# Fitting an antibody to an SMI1/KNR4 family protein

A helical lysine stands out at this site on a bacterial SMI1/KNR4 family protein, offering both a positive charge and a greasy stem. The binder is an antibody Fv, numbered sequentially along each chain. All structures are computed, and every effect comes from comparing predicted interface scores, not from measurement.

The target sequence: MAPNDIATIESALGFFLPKSYVDVVTNYPAELANTEAPDFGLFDDPTLIIDANRTVRTDGYCGEPWPDQYVIIGENGCGDYYVVTKNATQFSVGFADHEAMECNPFASNLDEFVAKLIVEQNGG

The starting antibody, our initial parent sequence: VH: EVQLVESGGGVVQPGRSLRLSCAASEFIFSYYNMHWVRQAPGKGLEWVALIYYDGSKKYYADSVKGRFTISRDNSKNTLYLQMNSLRAEDTAVYYCAREADGGFETDDPREVWGQGTTVTVSS VL: EIVMTQSPAFMSATPGDKVNISCKASQDVIRYVNWYQQKPGEAAIFIIQEAANLQPGISPRFSGSGYGTDFTLTINNIESEDAAYYFCLQDFSNAKTFGGGTKVEIK

Predicted starting complex, target first:
């Protein structure tokens, strides 16, 4: 994802993305680029990022208002989202489960998140 | 009051080694990424190295890569800079700095610098 | 490494002036430029984060702007206490880089 794509996303959403997330997507992991992960893991398309984040903020998620602090960074293809916290001092990755209506810890940081996705793409 | 206190500076000959320490107090050290920054006499600021809050990632300026090693001991609230193969151009005041906006929940977003420790490399 | 070019290297200002300091990056750094003030014999003070975010306790006479490669620190209604060196820092790449600095003197 190019630096100008970040400007497009932030302008469309009306808030700044966390720097650690920007660092990852502007240097998108090569191990994920040739997999399904850009669509079903870690988004690498500004349109997917914008649409997902706007949809939950407009329509809610599972009948509940979307917590403003959560930024969607990817999905699993089953309606569940991977999230980071907008302005937090903690950059852990959460998992918003569409059936449980809860946000649960998934990874302690974005590097661990990427490592987990790489394992999943390799048949783990 | 957040405090960072550097120590271990001194006068050394070229080719020798020196280890700097930075003692942190009055904040949760393990929440913050830490930096070393240096300033040669009469010159501008030069970033030297960065270490992540958990020690998982380390980055260096090209001028010191391969010679300097940043490390931390979160149980002792201490940041370190191991400086090997010292050169005259490494002569500077060395500052440790706490990165703004730590890696965990904190209300203190400020970047904080120590007072510095002087390293002089001369024959 | 990303090169940060500051201009001017030196300026003299009169109290009440509006002062602009330029910082240009050798490549796109998004908004990730910080600004620092350093008075003689002192450690640097962090004044602007991410191009435009004024730090707590810093006078609102200071402001920052820019995106991509061109960044500006502005000091409105400059005062004698603002005499200092000013540095930009790019915080986009893993290896951070400072600009060469701008010395501001007040007449």
């Amino acid at each position: 994802m190019a630096p100008n794509d970040i400007a497009t996303i932030e302008s469309a959403l009306g808030f700044f993305l966390p720097k650690s997330y920007v660092d990852v997507v502007t240097n998108y992991p090569a191990e994920l680029a040739n997999t399904e992960a850009p669509d079903f893991g870690l988004f690498d398309d500004p349109t997917l990022i914008i649409d997902a984040n706007r949809t939950v903020r407009t329509d809610g998620y599972c009948g509940e208002p979307w917590p403003d602090q959560y930024v969607i960074i990817g999905e699993n293809g089953c309606g569940d989202y991977y999230v980071v916290t907008k302005n937090a001092t903690q950059f852990s990755v959460g998992f918003a489960d569409h059936e449980a209506m809860e946000c649960n810890p998934f990874a302690s940081n974005l590097d661990e998140f990427v490592a987990k996705l790489i394992v999943e793409q390799n048949g783990g | 009051e957040v405090q960072l206190v550097e120590s271990g500076g001194g006068v050394v000959q070229p080719g020798r080694s020196l280890r700097l320490s930075c003692a942190a107090s009055e904040f949760i050290f393990s929440y913050y990424n830490m930096h070393w920054v240096r300033q040669a006499p009469g010159k501008g600021l030069e970033w030297v190295a960065l270490i992540y809050y958990d020690g998982s990632k380390k980055y260096y300026a090209d001028s010191v890569k391969g010679r300097f090693t940043i490390s931390r001991d979160n149980s002792k609230n201490t940041l370190y800079l191991q400086m090997n193969s010292l050169r005259a151009e490494d002569t500077a005041v060395y500052y440790c700095a706490r990165e703004a906006d730590g890696g965990f929940e904190t209300d203190d977003p400020r970047e904080v610098w120590g007072q510095g420790t002087t390293v002089t490399v001369s024959s | 490494e990303i090169v940060m070019t500051q201009s001017p290297a030196f300026m003299s200002a009169t109290p009440g002036d509006k002062v602009n300091i330029s910082c240009k990056a050798s490549q796109d750094v998004i908004r990730y430029v910080n600004w620092y003030q350093q008075k003689p014999g002192e450690a640097a003070i962090f004044i602007i984060q991410e191009a435009a975010n004024l730090q707590p306790g810093i006078s609102p006479r200071f402001s920052g702007s820019g995106y991509g490669t061109d960044f500006t620190l502005t000091i409105n209604n400059i005062e004698s206490e603002d005499a200092a060196y000013y540095f930009c820092l790019q915080d986009f790449s893993n290896a951070k880089t400072f600009g060469g600095g701008t010395k501001v003197e007040i007449k």

## Heavy-chain loops and the target's N-terminal helices

What happens when heavy-chain Thr106 changes to Ile? The threonine's backbone hydrogen-bonds to target Thr89. The predicted effect is neutral. Isoleucine makes no steady contact, suggesting that the bond adds little here, and the parent sequence stays.

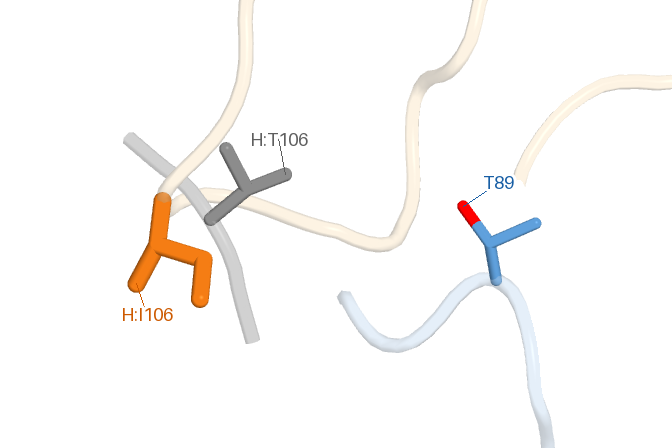
Heavy-chain Thr106 to Ile near target Thr89, with the old side chain gray, the new one orange and the target blue. In every panel, a dashed line is a polar contact in that particular model; only those that persist from model to model count as bonds in the text.

How about light-chain Asp28 to Met together with Ile30 to Tyr? Both original residues rest on target Pro3, and Ile30 also meets Ile6. Predicted affinity falls sharply, and the model cannot place the antibody reliably. Tyrosine may be too bulky, but either mutation could be responsible.

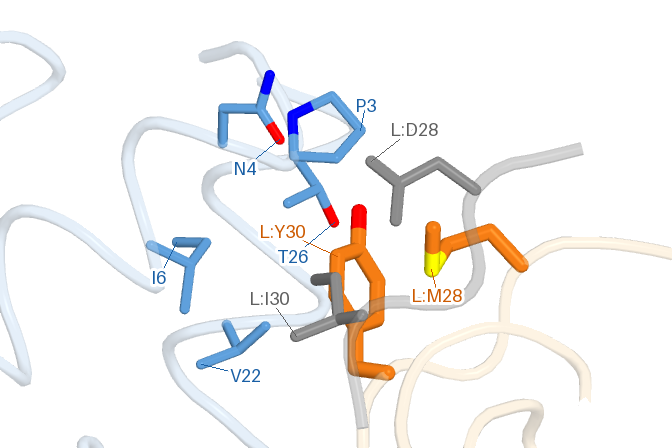
Light-chain Asp28 to Met and Ile30 to Tyr, with target Pro3, Asn4, Ile6, Val22 and Thr26.

Does heavy-chain Asp54 to Leu matter? The aspartate has no consistent partner on the target. Predicted affinity hardly moves. Leucine finds no partner either, and although the heavy-chain Gly102 backbone gains a hydrogen bond to target Thr89, the mutation is not kept.

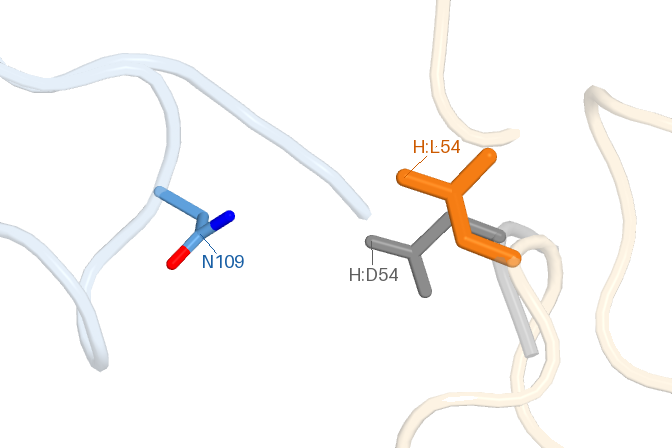
Heavy-chain Asp54 to Leu near target Asn109.

What does light-chain Tyr32 to Lys do? The ring lies against target Lys19, that prominent lysine, and Val22. This design is far inferior by the score, with no dependable binding pose. It probably suffers from losing a flat packing surface and bringing positive charges together.

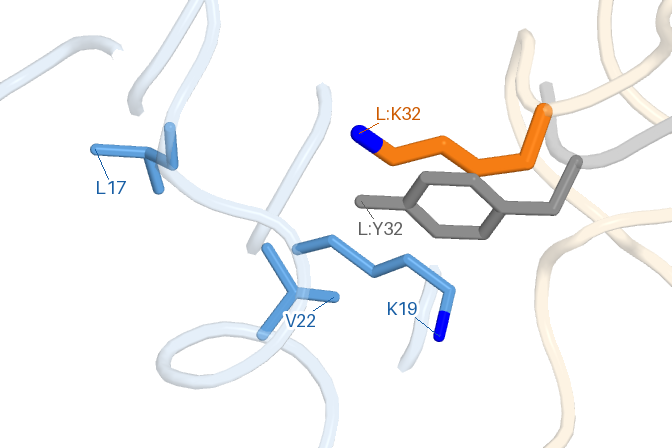
Light-chain Tyr32 to Lys, with target Leu17, Lys19 and Val22.

And heavy-chain Phe104 to Trp, paired with light-chain Tyr32 to Met? Phe104 leans on target Gln90, while Tyr32 covers Lys19 and Val22. The predicted effect is strongly negative, and the docking becomes uncertain. Losing the light-chain ring is a plausible cause, though the larger tryptophan may contribute.

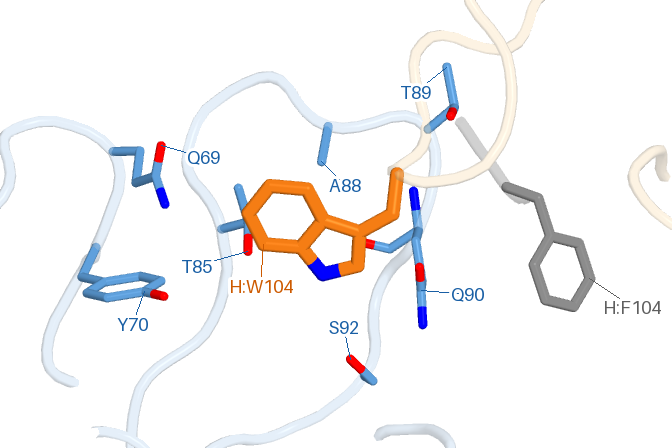
Heavy-chain Phe104 to Trp, laid onto the parent's pose, with target residues including Thr89, Gln90 and Ser92.

What follows from light-chain Ile30 to Met alone? Isoleucine nestles against target Pro3 and Ile6. Predicted affinity is much lower, and no convincing pose emerges. Both side chains are hydrophobic, so this spot seems to need isoleucine's compact, branched shape.

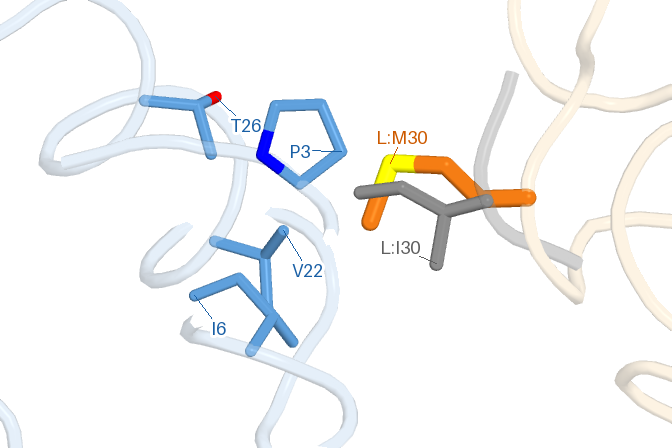
Light-chain Ile30 to Met, with target Pro3, Ile6, Val22 and Thr26.

## Around target Lys19 and Asp111

What comes of heavy-chain Tyr52 to Arg with light-chain Tyr32 to Phe? Tyr52 makes no lasting target contact, and Tyr32 sits on target Lys19 and Val22. Predicted affinity rises, making this the parent sequence. Arg52 forms a salt bridge with target Asp111, Phe32 preserves the ring's contacts, and light-chain Asp91 now presses against Lys19. The charge pairing and the less polar ring could each help.

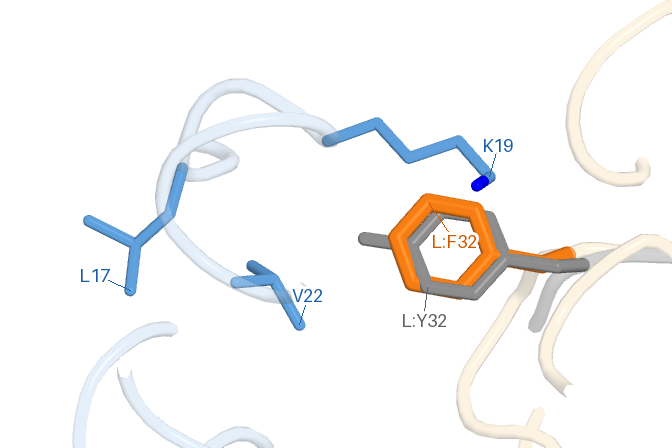
Light-chain Tyr32 to Phe, with target Leu17, Lys19 and Val22.

What if heavy-chain Glu105 goes to Gly while light-chain Phe32 returns to Tyr? Glu105 only grazes target Thr89, and Phe32 covers Lys19 and Val22. The design is inferior by the score. Tyrosine retains those contacts, but glycine has no steady partner and light-chain Asp91 stops packing against Lys19. The restored hydroxyl or a floppier heavy-chain loop might explain the decline.

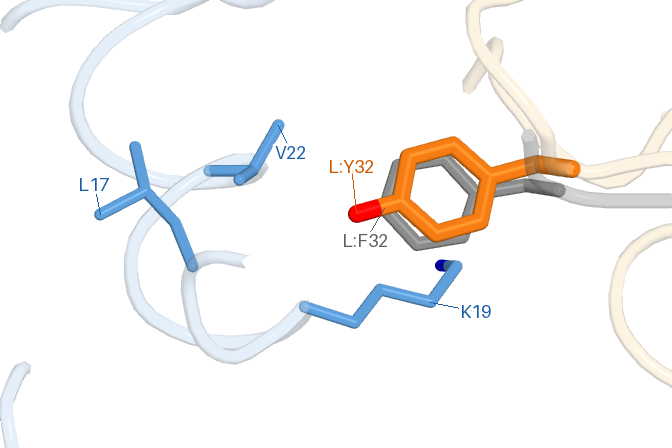
Light-chain Phe32 to Tyr, with target Leu17, Lys19 and Val22.

How does light-chain Phe32 to Leu fare? The phenyl ring spans target Lys19 and Val22. Predicted affinity falls steeply, and the model loses confidence in the pose. Since the designs with lysine or methionine here did likewise, an aromatic face appears to matter more than hydrophobicity alone.

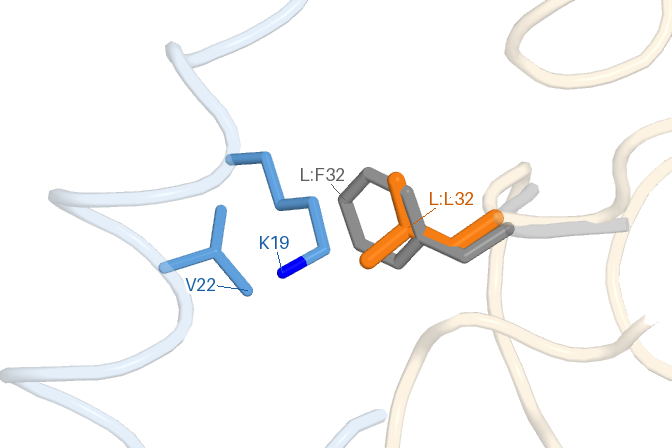
Light-chain Phe32 to Leu, with target Lys19 and Val22.

## The surface beside target Pro3

What is the effect of light-chain Asp28 to Phe? The aspartate's packing is limited to target Pro3. Predicted affinity is higher, and this becomes the parent sequence. Phenylalanine extends across Pro3, Asn4 and Ala7, probably suiting this largely nonpolar helix surface better than a charge does. Elsewhere, heavy-chain Tyr53 gains a hydrogen bond to target Asp111, and light-chain Tyr67 meets target Phe16.

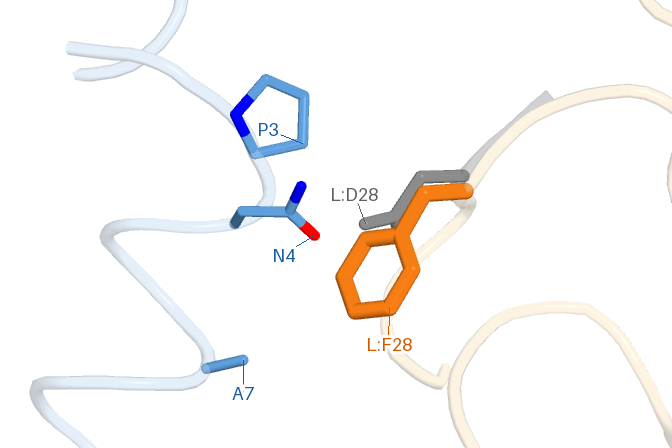
Light-chain Asp28 to Phe, with target Pro3, Asn4 and Ala7.

What about heavy-chain Gly102 to Phe plus light-chain Phe28 to Trp? Gly102 has no regular target contact, while Phe28 covers target Pro3, Asn4 and Ala7. By the score, the pair is far inferior. Phe102 merely brushes target Asn87, Ala88 and Thr89, Trp28 misses Ala7, and light-chain Tyr67 leaves target Phe16. Added bulk at either position may shift the fit.

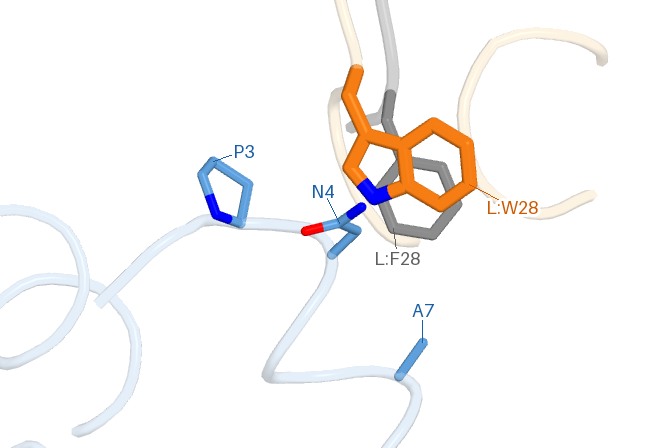
Light-chain Phe28 to Trp, with target Pro3, Asn4 and Ala7.

## The CDR3 loops and their neighbors

Where do heavy-chain Asp101 to Glu and Phe104 to Tyr lead? Asp101 has no stable partner, and Phe104 by now only skims target Ser108 and Asn109. The predicted effect is positive, so both mutations enter the parent sequence. Glu101 reaches target Lys19, and Tyr104 settles onto Ser108. A longer acid plausibly suits the lysine, and a hydroxyl the polar loop, but their contributions cannot be separated.

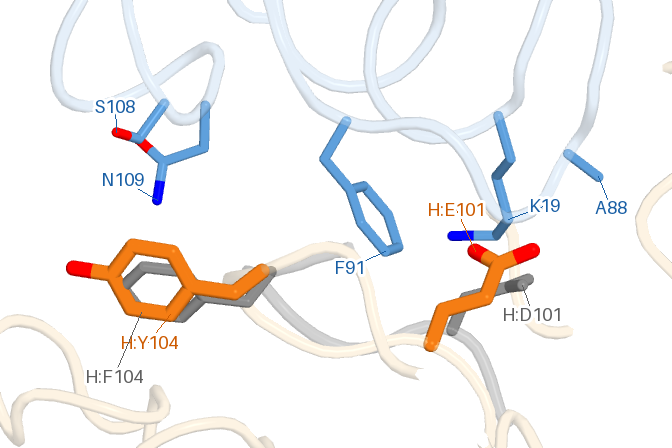
Heavy-chain Asp101 to Glu and Phe104 to Tyr, with target Lys19, Ala88, Phe91, Ser108 and Asn109.

Does shortening heavy-chain Glu105 to Asp change anything? Glutamate makes only glancing contact with target Thr89, Gln90 and Phe91. This design is superior by the score and takes over as the parent sequence. Aspartate tucks against Gln90 and hydrogen-bonds to the backbone of Phe91 and Ser92, as well as the Ser92 side chain. The shorter arm apparently holds its carboxylate at a suitable distance from these donors.

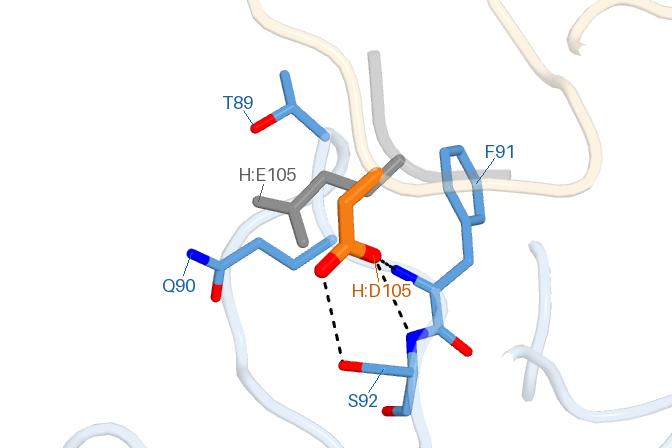
Heavy-chain Glu105 to Asp, with target Thr89, Gln90, Phe91 and Ser92.

What does heavy-chain Tyr104 to Glu bring? The tyrosine rests on target Ser108. Predicted affinity is far lower. Glutamate just brushes target Ser92, heavy-chain Tyr53 loses its hydrogen bonds to target Asn109 and Asp111, and heavy-chain Gly103 loses its backbone bond to Asn109. The ring probably braces this whole network.

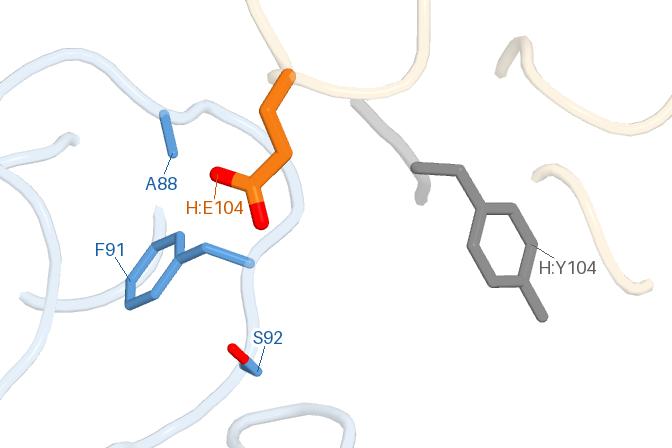
Heavy-chain Tyr104 to Glu, with the parent laid onto the new pose, beside target Ala88, Phe91 and Ser92.

How do heavy-chain Tyr53 to Leu and Gly102 to Ile play out? Tyr53 hydrogen-bonds to target Asn109 and Asp111, while Gly102 lightly touches Phe91. The predicted effect is heavily negative. Leu53 and Ile102 only graze target Asn109 and Thr89, respectively. Heavy-chain Gly103 loses its bond to Asn109, and heavy-chain Asp105 its bond to the Phe91 backbone. A new salt bridge between light-chain Asp91 and target Lys19 does not compensate. The missing hydroxyl, a crowded loop or both may be responsible.

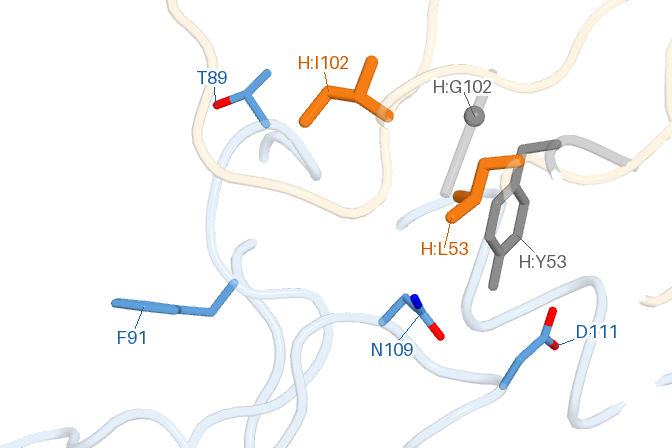
Heavy-chain Tyr53 to Leu and Gly102 to Ile, with target Thr89, Phe91, Asn109 and Asp111.

What results from light-chain Asp91 to Glu? The aspartate lies against target Lys19 and hydrogen-bonds to it through its own backbone. Predicted affinity is essentially unchanged, so the parent sequence stands. Glutamate gives up the packing but keeps the backbone bond, which presumably depends little on side-chain length.

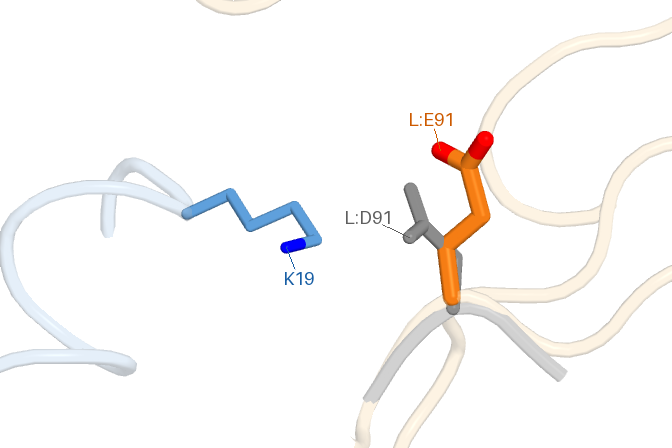
Light-chain Asp91 to Glu beside target Lys19.

## The whole interface

The best design carries heavy-chain Tyr52 to Arg, Asp101 to Glu, Phe104 to Tyr and Glu105 to Asp, plus light-chain Asp28 to Phe and Tyr32 to Phe. It is far superior to the start by the score, and its interface is predicted with confidence.

Its sequence: VH: EVQLVESGGGVVQPGRSLRLSCAASEFIFSYYNMHWVRQAPGKGLEWVALIRYDGSKKYYADSVKGRFTISRDNSKNTLYLQMNSLRAEDTAVYYCAREAEGGYDTDDPREVWGQGTTVTVSS VL: EIVMTQSPAFMSATPGDKVNISCKASQFVIRFVNWYQQKPGEAAIFIIQEAANLQPGISPRFSGSGYGTDFTLTINNIESEDAAYYFCLQDFSNAKTFGGGTKVEIK

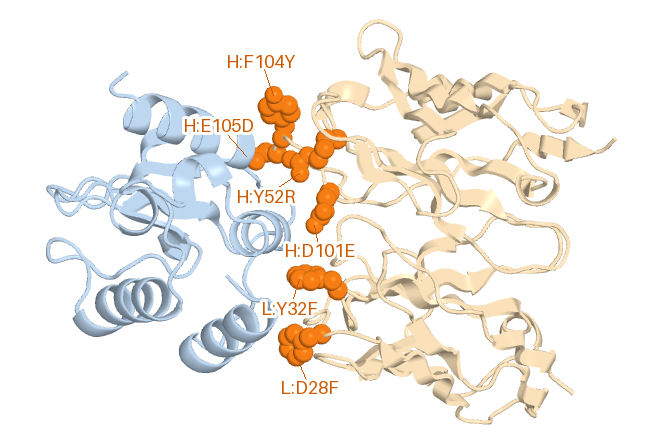
The final complex, with the target pale blue, the antibody pale orange and the mutated side chains as orange spheres.

On the target's helices, the predictions favor closely fitted hydrophobic side chains from the light chain: Phe28 over target Pro3, Asn4 and Ala7, Ile30 against Pro3 and Ile6, and an aromatic ring at position 32 over Lys19 and Val22. Light-chain Arg31 adds a salt bridge to target Glu10, though it was never varied.

From the heavy chain, they favor complementary charges and hydrogen bonds: Glu101 paired with target Lys19, Arg52 with Asp111, Tyr53 bonded to Asn109 and Asp111, and a short Asp105 against the Gln90 to Ser92 loop. An aromatic residue at position 104 appears to support these contacts. Arg52, Tyr53 and Glu101 were only tested alongside other mutations, so their individual value is less certain.

The predictions argue against replacing the ring at light-chain 32 or heavy-chain 104 with a nonaromatic side chain, and against reshaping light-chain Ile30. More tentatively, they discourage adding bulk at heavy-chain Gly102.